Designing a minibinder against a DUF3310 protein

The starting design is an 84-residue minibinder that rests against a mostly helical surface of its target, a DUF3310 domain-containing protein from Veillonella caviae. All structures and outcomes here come from computation rather than measurement.

Target sequence: MSDAVNHPSHYNQGAIEVIDFIEDRGFNFNVGNAVKYICRAPYKGKYVEDLQKAVFYLKRQRELNSKKKHKIGHLDVYDFAKHLPERLRIVIFIIDDISITNKIGRYYDMAIENLQEEIKIVQEDK

Starting design: SEADAELADVSDEELKEVVSRFYKKIKKNGGYMRIENGEAYAYLPKSNATDLSDPSDYVRGLILKSKREIAILKELYPVEVIDN

Structure prediction before any mutation:
């Protein structure tokens, strides 16, 4: 039974933990870390630094040129990413589709390009 | 192009699945896709937008670069095309 009275229903609904999504998709070390840093960036007070770490891990994975597929999984990427800033949501959607088409290193490039644009915009906003 | 070259060993079936997944994710998020000068962009509504009548009410992100992906997107979905 949901404990909605003691824990507001939004607290108990729709929060997919980063580790659960990583395991559901079978992301490797590099991709899993990239997702982790993207998801924590809005909440840990080091937005640009965390996005730069995500870029670092995506570049490492791009350099490996791995052909191994990720799992299709069962968790809804929309529910996972819906609370992220918009461009970070787009990045998560790109990463999720890498799990389907393990043959395309350019999707790492698309993810990186969007992260770098977000970093640039945030730094220029100062 | 580099984007087309990297897709040489990817089947049309696989590309259709990827393109469809992108489109559906963007639509489910209240956004849209648009083709601009041979590249496809996702537009997601800004959380502070009041009426969403202008592209400036959205955040734009690059999604697809290859001619094959663009052709597939046009085949599958009614997306606006802007060429300058």
């Amino acid at each position: 039974m949901s404990d909605a009275v003691n824990h507001p229903s939004h607290y108990n609904q729709g929060a997919i933990e980063v580790i659960d999504f990583i395991e559901d998709r079978g992301f490797n070390f590099n991709v899993g870390n990239a997702v982790k840093y993207i998801c924590r960036a809005p909440y840990k007070g080091k937005y640009v630094e965390d996005l730069q770490k995500a870029v670092f891990y995506l570049k490492r994975q791009r350099e490996l040129n791995s052909k191994k597929k990720h799992k299709i999984g069962h968790l809804d990427v929309y529910d996972f990413a819906k609370h992220l800033p918009e461009r970070l949501r787009i990045v998560i959607f790109i990463i999720d589709d890498i799990s389907i088409t393990n043959k395309i290193g350019r999707y790492y490039d698309m993810a990186i390009e969007n992260l770098q644009e977000e970093i640039k915009i945030v730094q220029e906003d100062k | 192009s580099e984007a087309d070259a990297e897709l040489a060993d990817v089947s049309d079936e696989e590309l259709k699945e990827v393109v469809s997944r992108f489109y559906k994710k963007i639509k489910k998020n209240g956004g849209y896709m648009r083709i601009e000068n041979g590249e496809a962009y996702a537009y997601l509504p800004k959380s502070n937008a009041t009426d969403l009548s202008d592209p400036s009410d959205y955040v734009r992100g690059l999604i697809l670069k290859s001619k094959r992906e663009i052709a597939i997107l046009k085949e599958l979905y009614p997306v606006e095309v802007i060429d300058n």

The binder's second helix lies along the target's Phe93, Ile94, Asp96, Asp97 and Ile100. Its second and third strands cover the target's Glu86, Arg87 and Ile90 and reach Met110 and Asn114, while its first and third helices meet the target's Arg106. Each variant below is made from the best design so far and compared with it. Replaced residues always belong to the binder, and the partners they contact belong to the target.

1. Q: Leu62, in the third strand, lies against the target's Met110 and hydrogen-bonds through its backbone to Asn114. What does proline in place of Leu62 do? A: The score is about level, and the starting design stays. Proline keeps both contacts and adds packing on Glu113 and Asn114, which may offset its usually poor fit in strands.

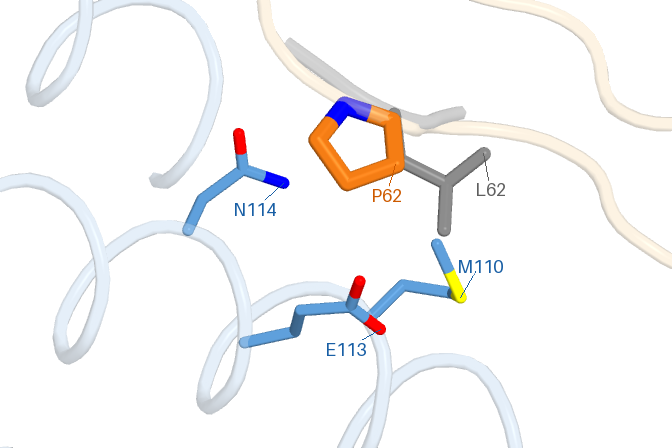
Proline in place of Leu62, by the target's Met110, Glu113 and Asn114, with the old side chain gray, the new one orange and target residues blue. In every panel, a dashed line is a polar contact in that particular model; the text counts only contacts that most of the models share.

2. Q: Leu7 touches the target's Arg106, Ala42 touches Ile90, and Glu69 bonds to Arg106 and Tyr107. What follows from alanine in place of Leu7, aspartate in place of Ala42 and isoleucine in place of Glu69? A: This variant is far less likely to bind, by the model, and is dropped. No reliable bound arrangement emerges. A charge beside nonpolar Ile90, lost polar bonds or reduced packing could each contribute.

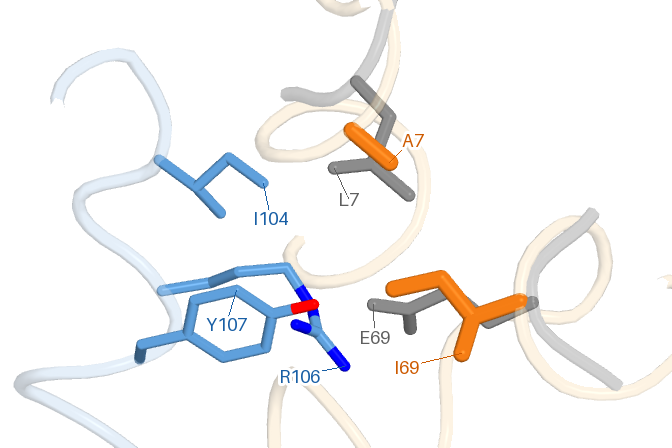
Isoleucine in place of Glu69 and alanine in place of Leu7, overlaid on the earlier design's pose near the target's Ile104, Arg106 and Tyr107.

3. Q: Arg21, in the second helix, forms salt bridges with the target's Asp96 and Asp97 and rests on Ile100. How does histidine in place of Arg21 fare? A: Predicted binding hardly moves, and arginine stays. Histidine retains only the Ile100 contact, suggesting that these bridges are dispensable, perhaps because the binder's Lys25 pairs with the same aspartates.

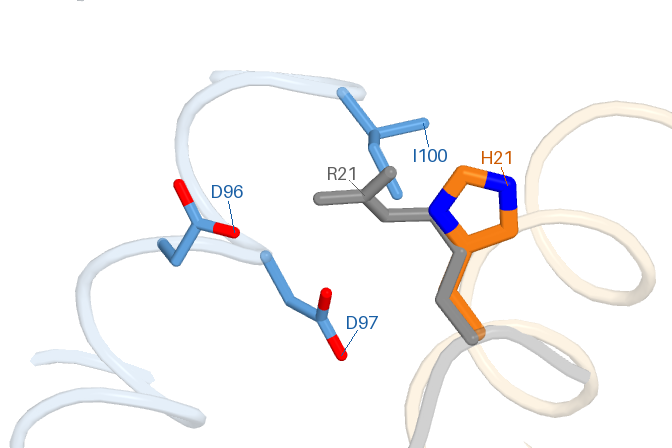
Histidine in place of Arg21, with the target's Asp96, Asp97 and Ile100.

4. Q: Glu6, in the first helix, pairs with the target's Arg62 but sits near the like-charged Asp109. What about lysine in place of Glu6? A: The two designs score much alike, so glutamate remains. Lysine bridges to Asp109 and leans on Arg106, apparently trading one charge partner for another.

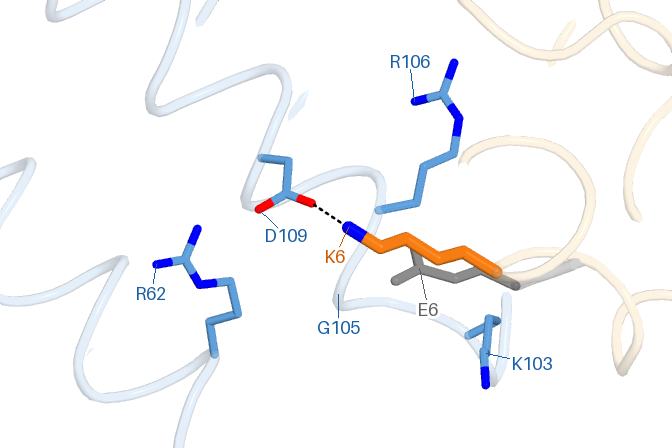
Lysine in place of Glu6, among the target's Arg62, Arg106 and Asp109.

5. Q: Leu62 still contacts the target's Met110 and Asn114. What happens with isoleucine in place of Leu62? A: The variant is superior by the score and becomes the best design so far. Isoleucine packs on Glu113 instead of Met110 and keeps the backbone bond to Asn114. Proline also reached Glu113 without benefit, so the gain may come from how well isoleucine's branched shape suits a strand.

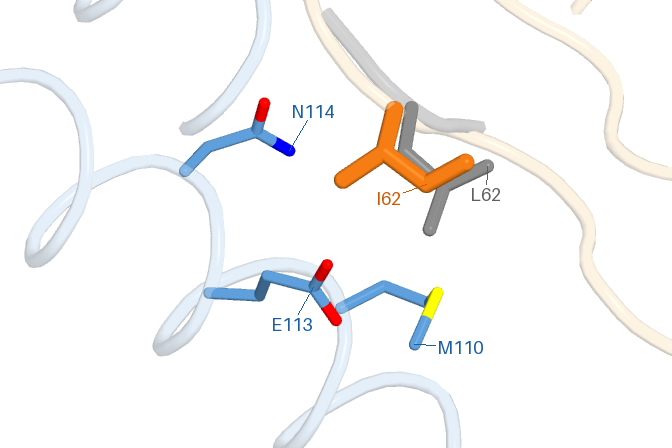
Isoleucine in place of Leu62, beside the target's Met110, Glu113 and Asn114.

6. Q: Lys65, in the loop after the third strand, lies on the target's Met110 and pairs with Glu113. How does arginine in place of Lys65 compare? A: It is about as likely to bind, by the model, and is not kept. Arginine makes both contacts, so either long, positive side chain seems to serve.

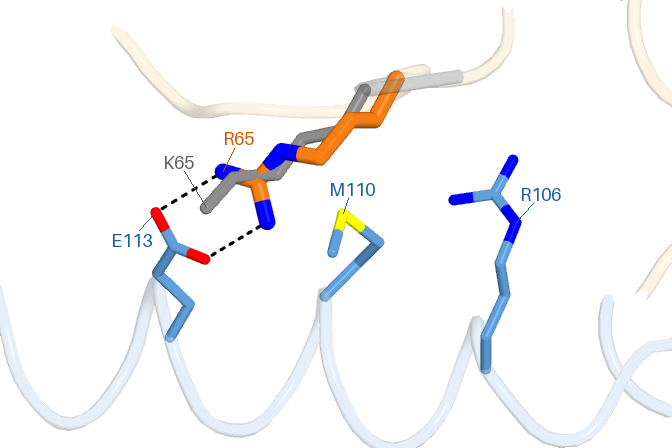
Arginine in place of Lys65, near the target's Arg106, Met110 and Glu113.

7. Q: Leu44, in the second strand, nestles against the target's Glu86, Arg89 and Ile90. What comes of glutamate in place of Leu44? A: The replacement is predicted to diminish binding, and leucine stays. Glutamate gains a salt bridge with Arg89 and still touches Ile90. That probably fails to repay the cost of putting a charge against nonpolar Ile90 and near negative Glu86.

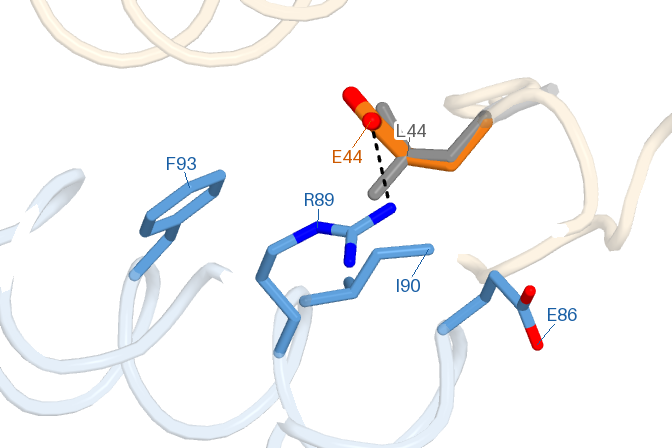
Glutamate in place of Leu44, with the target's Glu86, Arg89, Ile90 and Phe93.

8. Q: Ile26, in the second helix, rests on the target's Phe93. What is the effect of leucine in place of Ile26? A: By the score, this variant is inferior, and it is set aside. Leucine only grazes Phe93, and several other contacts shift. The two side chains are the same size, so the position of the branch probably matters here.

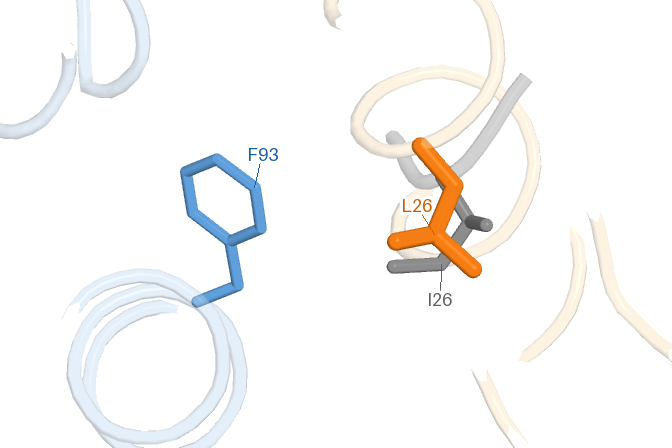
Leucine in place of Ile26, next to the target's Phe93.

9. Q: Ala3, in the first helix, scarcely reaches the target's Arg106. What does phenylalanine in place of Ala3 bring? A: No clear change in binding is predicted, and alanine remains. The ring settles on Arg106 and Met110, but the binder's second helix loses some contact with Asp97 and Ile100, possibly cancelling the gain.

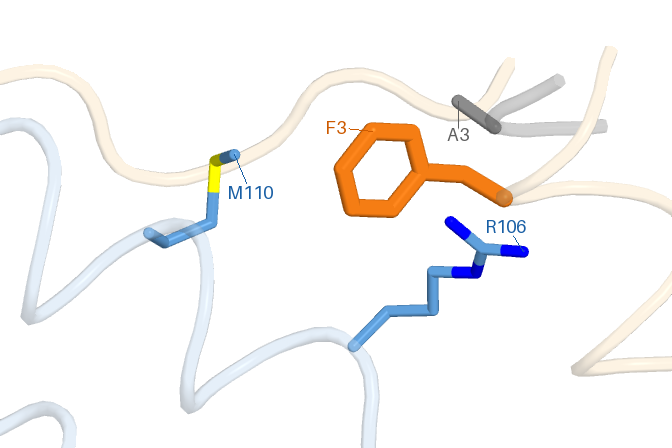
Phenylalanine in place of Ala3, by the target's Arg106 and Met110.

10. Q: Loop residue Asp9 brushes the target's Lys103, Lys28 in the second helix rests on Tyr78, and Leu64 in the third strand grazes Tyr107. What about glycine in place of Asp9, arginine in place of Lys28 and tyrosine in place of Leu64? A: Together they are predicted to boost binding, and all three are carried forward. Gly9 makes a backbone hydrogen bond to Lys103, Arg28 bridges to Asp76 while staying on Tyr78, and Tyr64 packs on Tyr107. Loop flexibility, longer reach and ring packing could all help, but none can be credited alone.

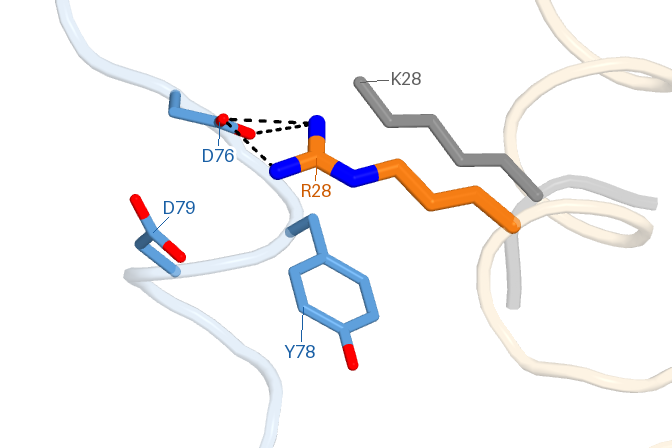
Arginine in place of Lys28, with the target's Asp76, Tyr78 and Asp79.

11. Q: In the second helix, Glu14 pairs with the target's Lys103, Arg21 pairs with Asp96 and Asp97, and Phe22 covers Phe93 and Ile94. What results from threonine in place of Glu14, methionine in place of Arg21 and leucine in place of Phe22? A: The score is essentially unchanged, and none is adopted. Thr14 has no lasting partner, Met21 lies on Asp97 and Ile100, and Leu22 keeps only Phe93. The lost salt bridges seem to matter little, though opposing effects could be hidden.

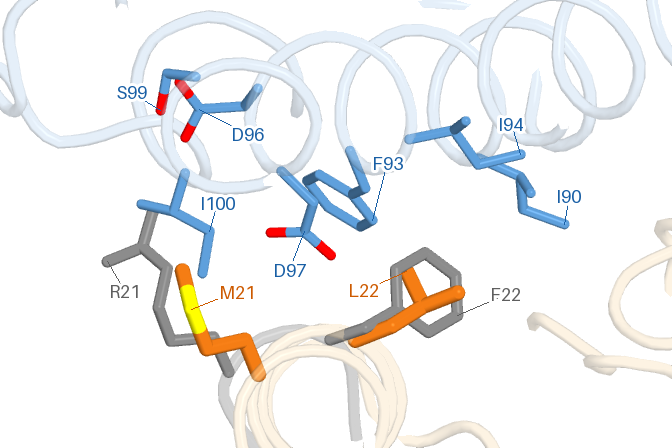
Leucine in place of Phe22 and methionine in place of Arg21, near the target's Phe93, Ile94, Asp96, Asp97 and Ile100.

12. Q: Ile26 now sits at the edge of contact with the target's Phe93, loop residue Lys46 skims Glu86, and Val59 in the third strand packs on Glu86 and Arg87. How do tyrosine in place of Ile26, histidine in place of Lys46 and glutamate in place of Val59 fare? A: The variant is far inferior by the score and is discarded. Tyr26 reaches Ile90 and Phe93, His46 still skims Glu86, and Glu59 bridges to Arg87 while lying against Glu86. Crowding by tyrosine or repulsion between the glutamates may be responsible, but their effects cannot be separated.

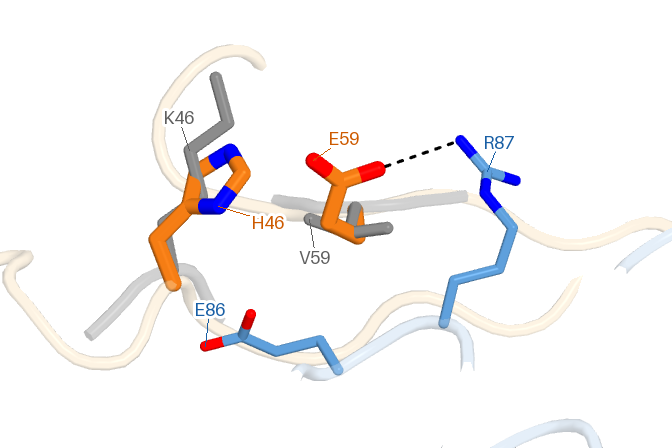
Glutamate in place of Val59 and histidine in place of Lys46, beside the target's Glu86 and Arg87.

13. Q: Val10, in the loop between the first two helices, touches the target's Lys103 and Ile104. What does methionine in place of Val10 do? A: The model finds it about equally likely to bind, and valine stays. Methionine gives up that packing and only brushes Thr101 and Tyr107, suggesting a tolerant position.

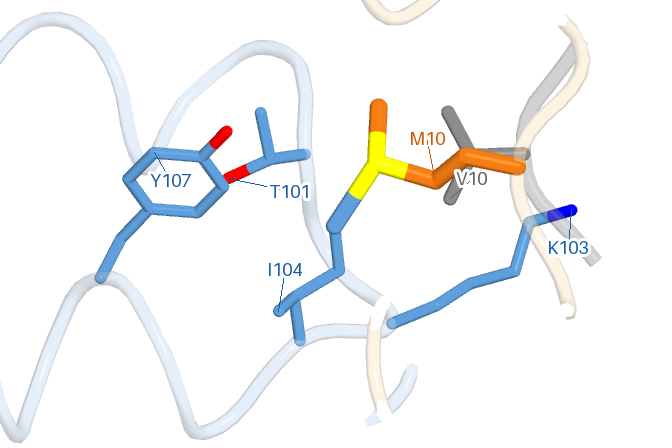
Methionine in place of Val10, among the target's Thr101, Lys103, Ile104 and Tyr107.

14. Q: Glu14 forms a salt bridge with the target's Lys103. What happens with glutamine in place of Glu14? A: Predicted binding holds steady, and glutamate is retained. Neutral glutamine loses the bridge and makes only glancing contact with Ile100 and Thr101. As with the threonine variant, this charge pair appears to contribute little.

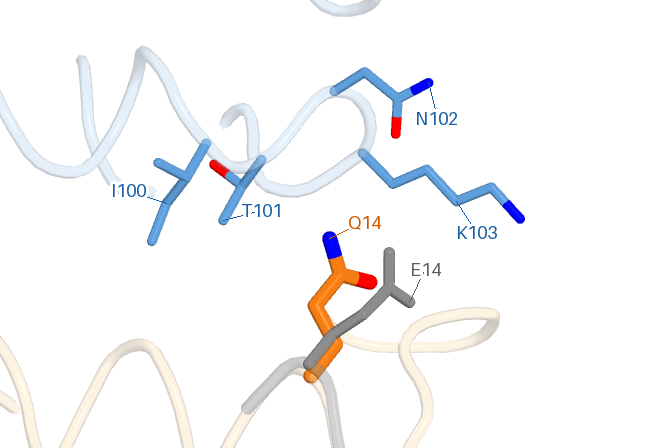
Glutamine in place of Glu14, near the target's Ile100, Thr101 and Lys103.

15. Q: Ser66, in the loop before the third helix, just reaches the target's Arg106. What about aspartate in place of Ser66? A: The score barely shifts, so serine remains. Aspartate lies against Arg106 without forming a salt bridge, which may explain why the opposite charges bring no benefit.

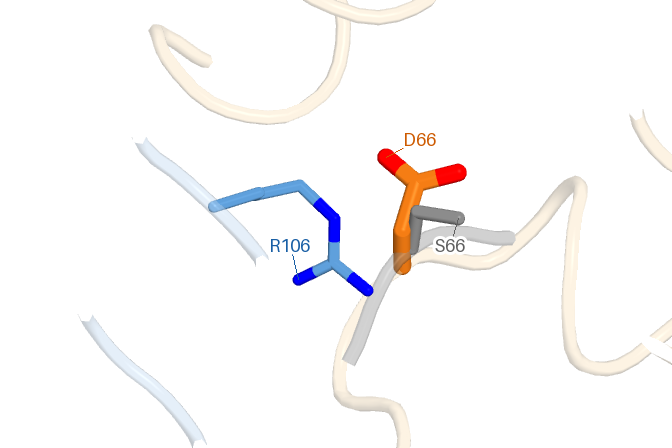
Aspartate in place of Ser66, next to the target's Arg106.

16. Q: Asn29, in the second helix, touches the target's Tyr78 and Phe93 and hydrogen-bonds to Arg89. How does glutamate in place of Asn29 compare? A: Binding is predicted to be much the same, and asparagine stays. Glutamate keeps both ring contacts and makes a salt bridge with Arg89, so either polar link seems adequate.

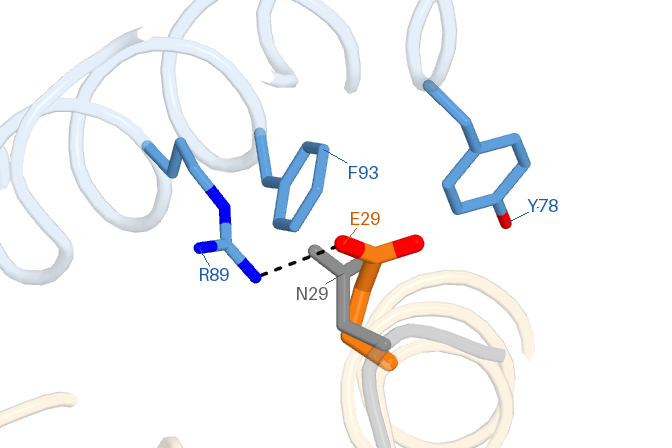
Glutamate in place of Asn29, with the target's Tyr78, Arg89 and Phe93.

17. Q: Phe22 packs on the target's Phe93 and Ile94. What follows from methionine in place of Phe22? A: This variant is more likely to bind, by the model, and becomes the best design so far. Methionine has the same partners, so the contacts do not explain the gain. Its flexible chain may fit this nonpolar patch better than a rigid ring, while reaching Ile94 as leucine did not.

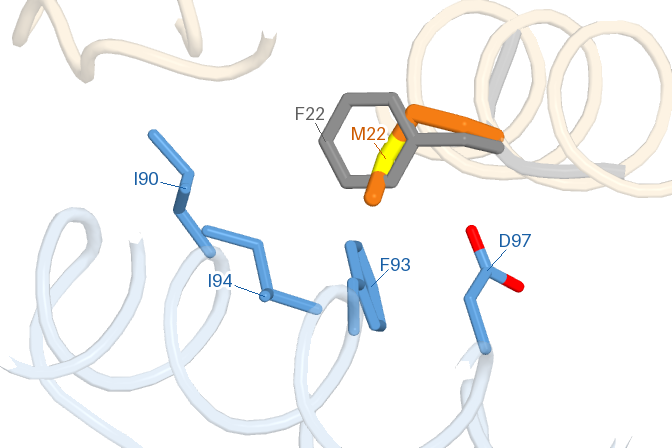
Methionine in place of Phe22, by the target's Ile90, Phe93, Ile94 and Asp97.

18. Q: Glu17, in the second helix, leans on the target's Ile100. What is the effect of threonine in place of Glu17? A: The designs are roughly tied by the score, and glutamate remains. The shorter threonine hardly reaches Ile100, so this contact is probably a minor one.

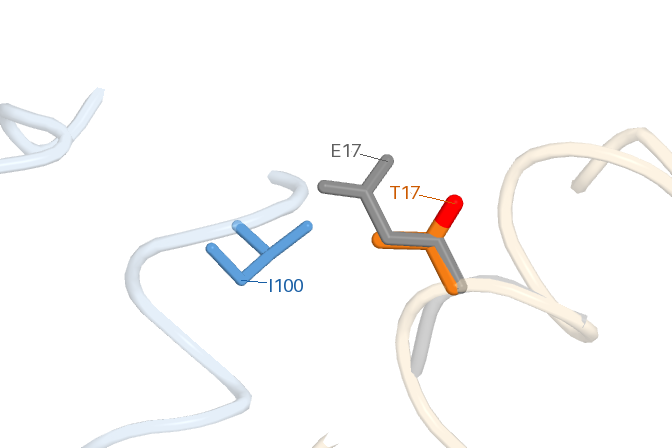
Threonine in place of Glu17, beside the target's Ile100.

19. Q: Lys65 lies on the target's Met110 and pairs with Glu113. What comes of tyrosine in place of Lys65? A: It is predicted to diminish binding greatly, and lysine stays. Tyrosine keeps Met110 but cannot form the salt bridge, and the binder's Ile62, Ile63 and Tyr64 lose their packing on the target's Glu113, Ile94 and Tyr107, respectively. Since arginine was tolerated, a flexible positive side chain probably helps seat the neighboring strand.

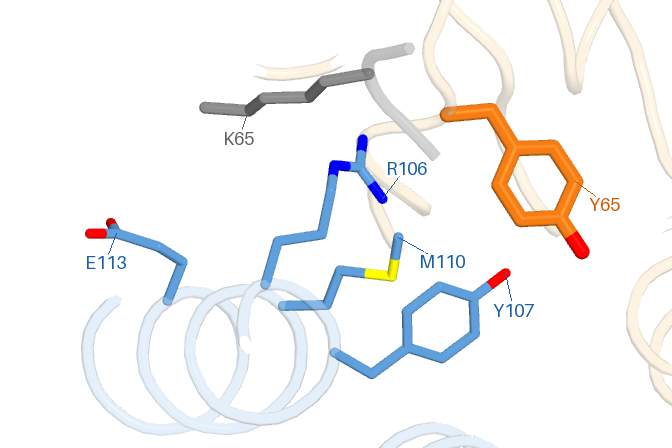
Tyrosine in place of Lys65, near the target's Arg106, Tyr107, Met110 and Glu113.

The best design overall is variant 17, which carries Gly9, Met22, Arg28, Ile62 and Tyr64. It is far superior to the starting design by the score, and its interface is predicted with confidence.

Final design: SEADAELAGVSDEELKEVVSRMYKKIKRNGGYMRIENGEAYAYLPKSNATDLSDPSDYVRGIIYKSKREIAILKELYPVEVIDN

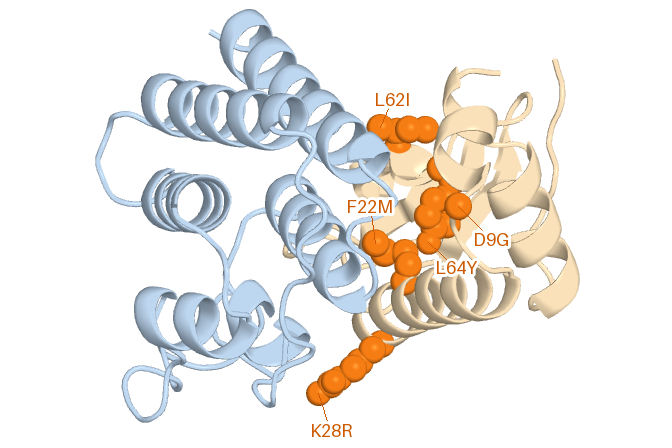
The whole final complex, with the target pale blue, the binder pale orange and the side chains that differ from the start as orange spheres.

For this target, the predictions favor well-fitted nonpolar side chains over its Ile90, Phe93 and Ile94: methionine at binder position 22, isoleucine at 26 and leucine at 44. Near the target's Met110, Glu113 and Asn114, they favor isoleucine at binder position 62 and lysine or arginine at 65. Glycine at 9, arginine at 28 and tyrosine at 64 are supported only as a set. The binder's salt bridges from positions 6, 14 and 21 appear negotiable, and added contact with the target's Arg106 from position 3 or 66 brings no predicted gain.

The predictions argue against glutamate at binder position 44, leucine at 26 and tyrosine at 65. More tentatively, since these came with other replacements, they discourage tyrosine at 26 and acidic side chains at 42 and 59. A new salt bridge alone is a poor guide here, and shape at the nonpolar patch appears to count for more.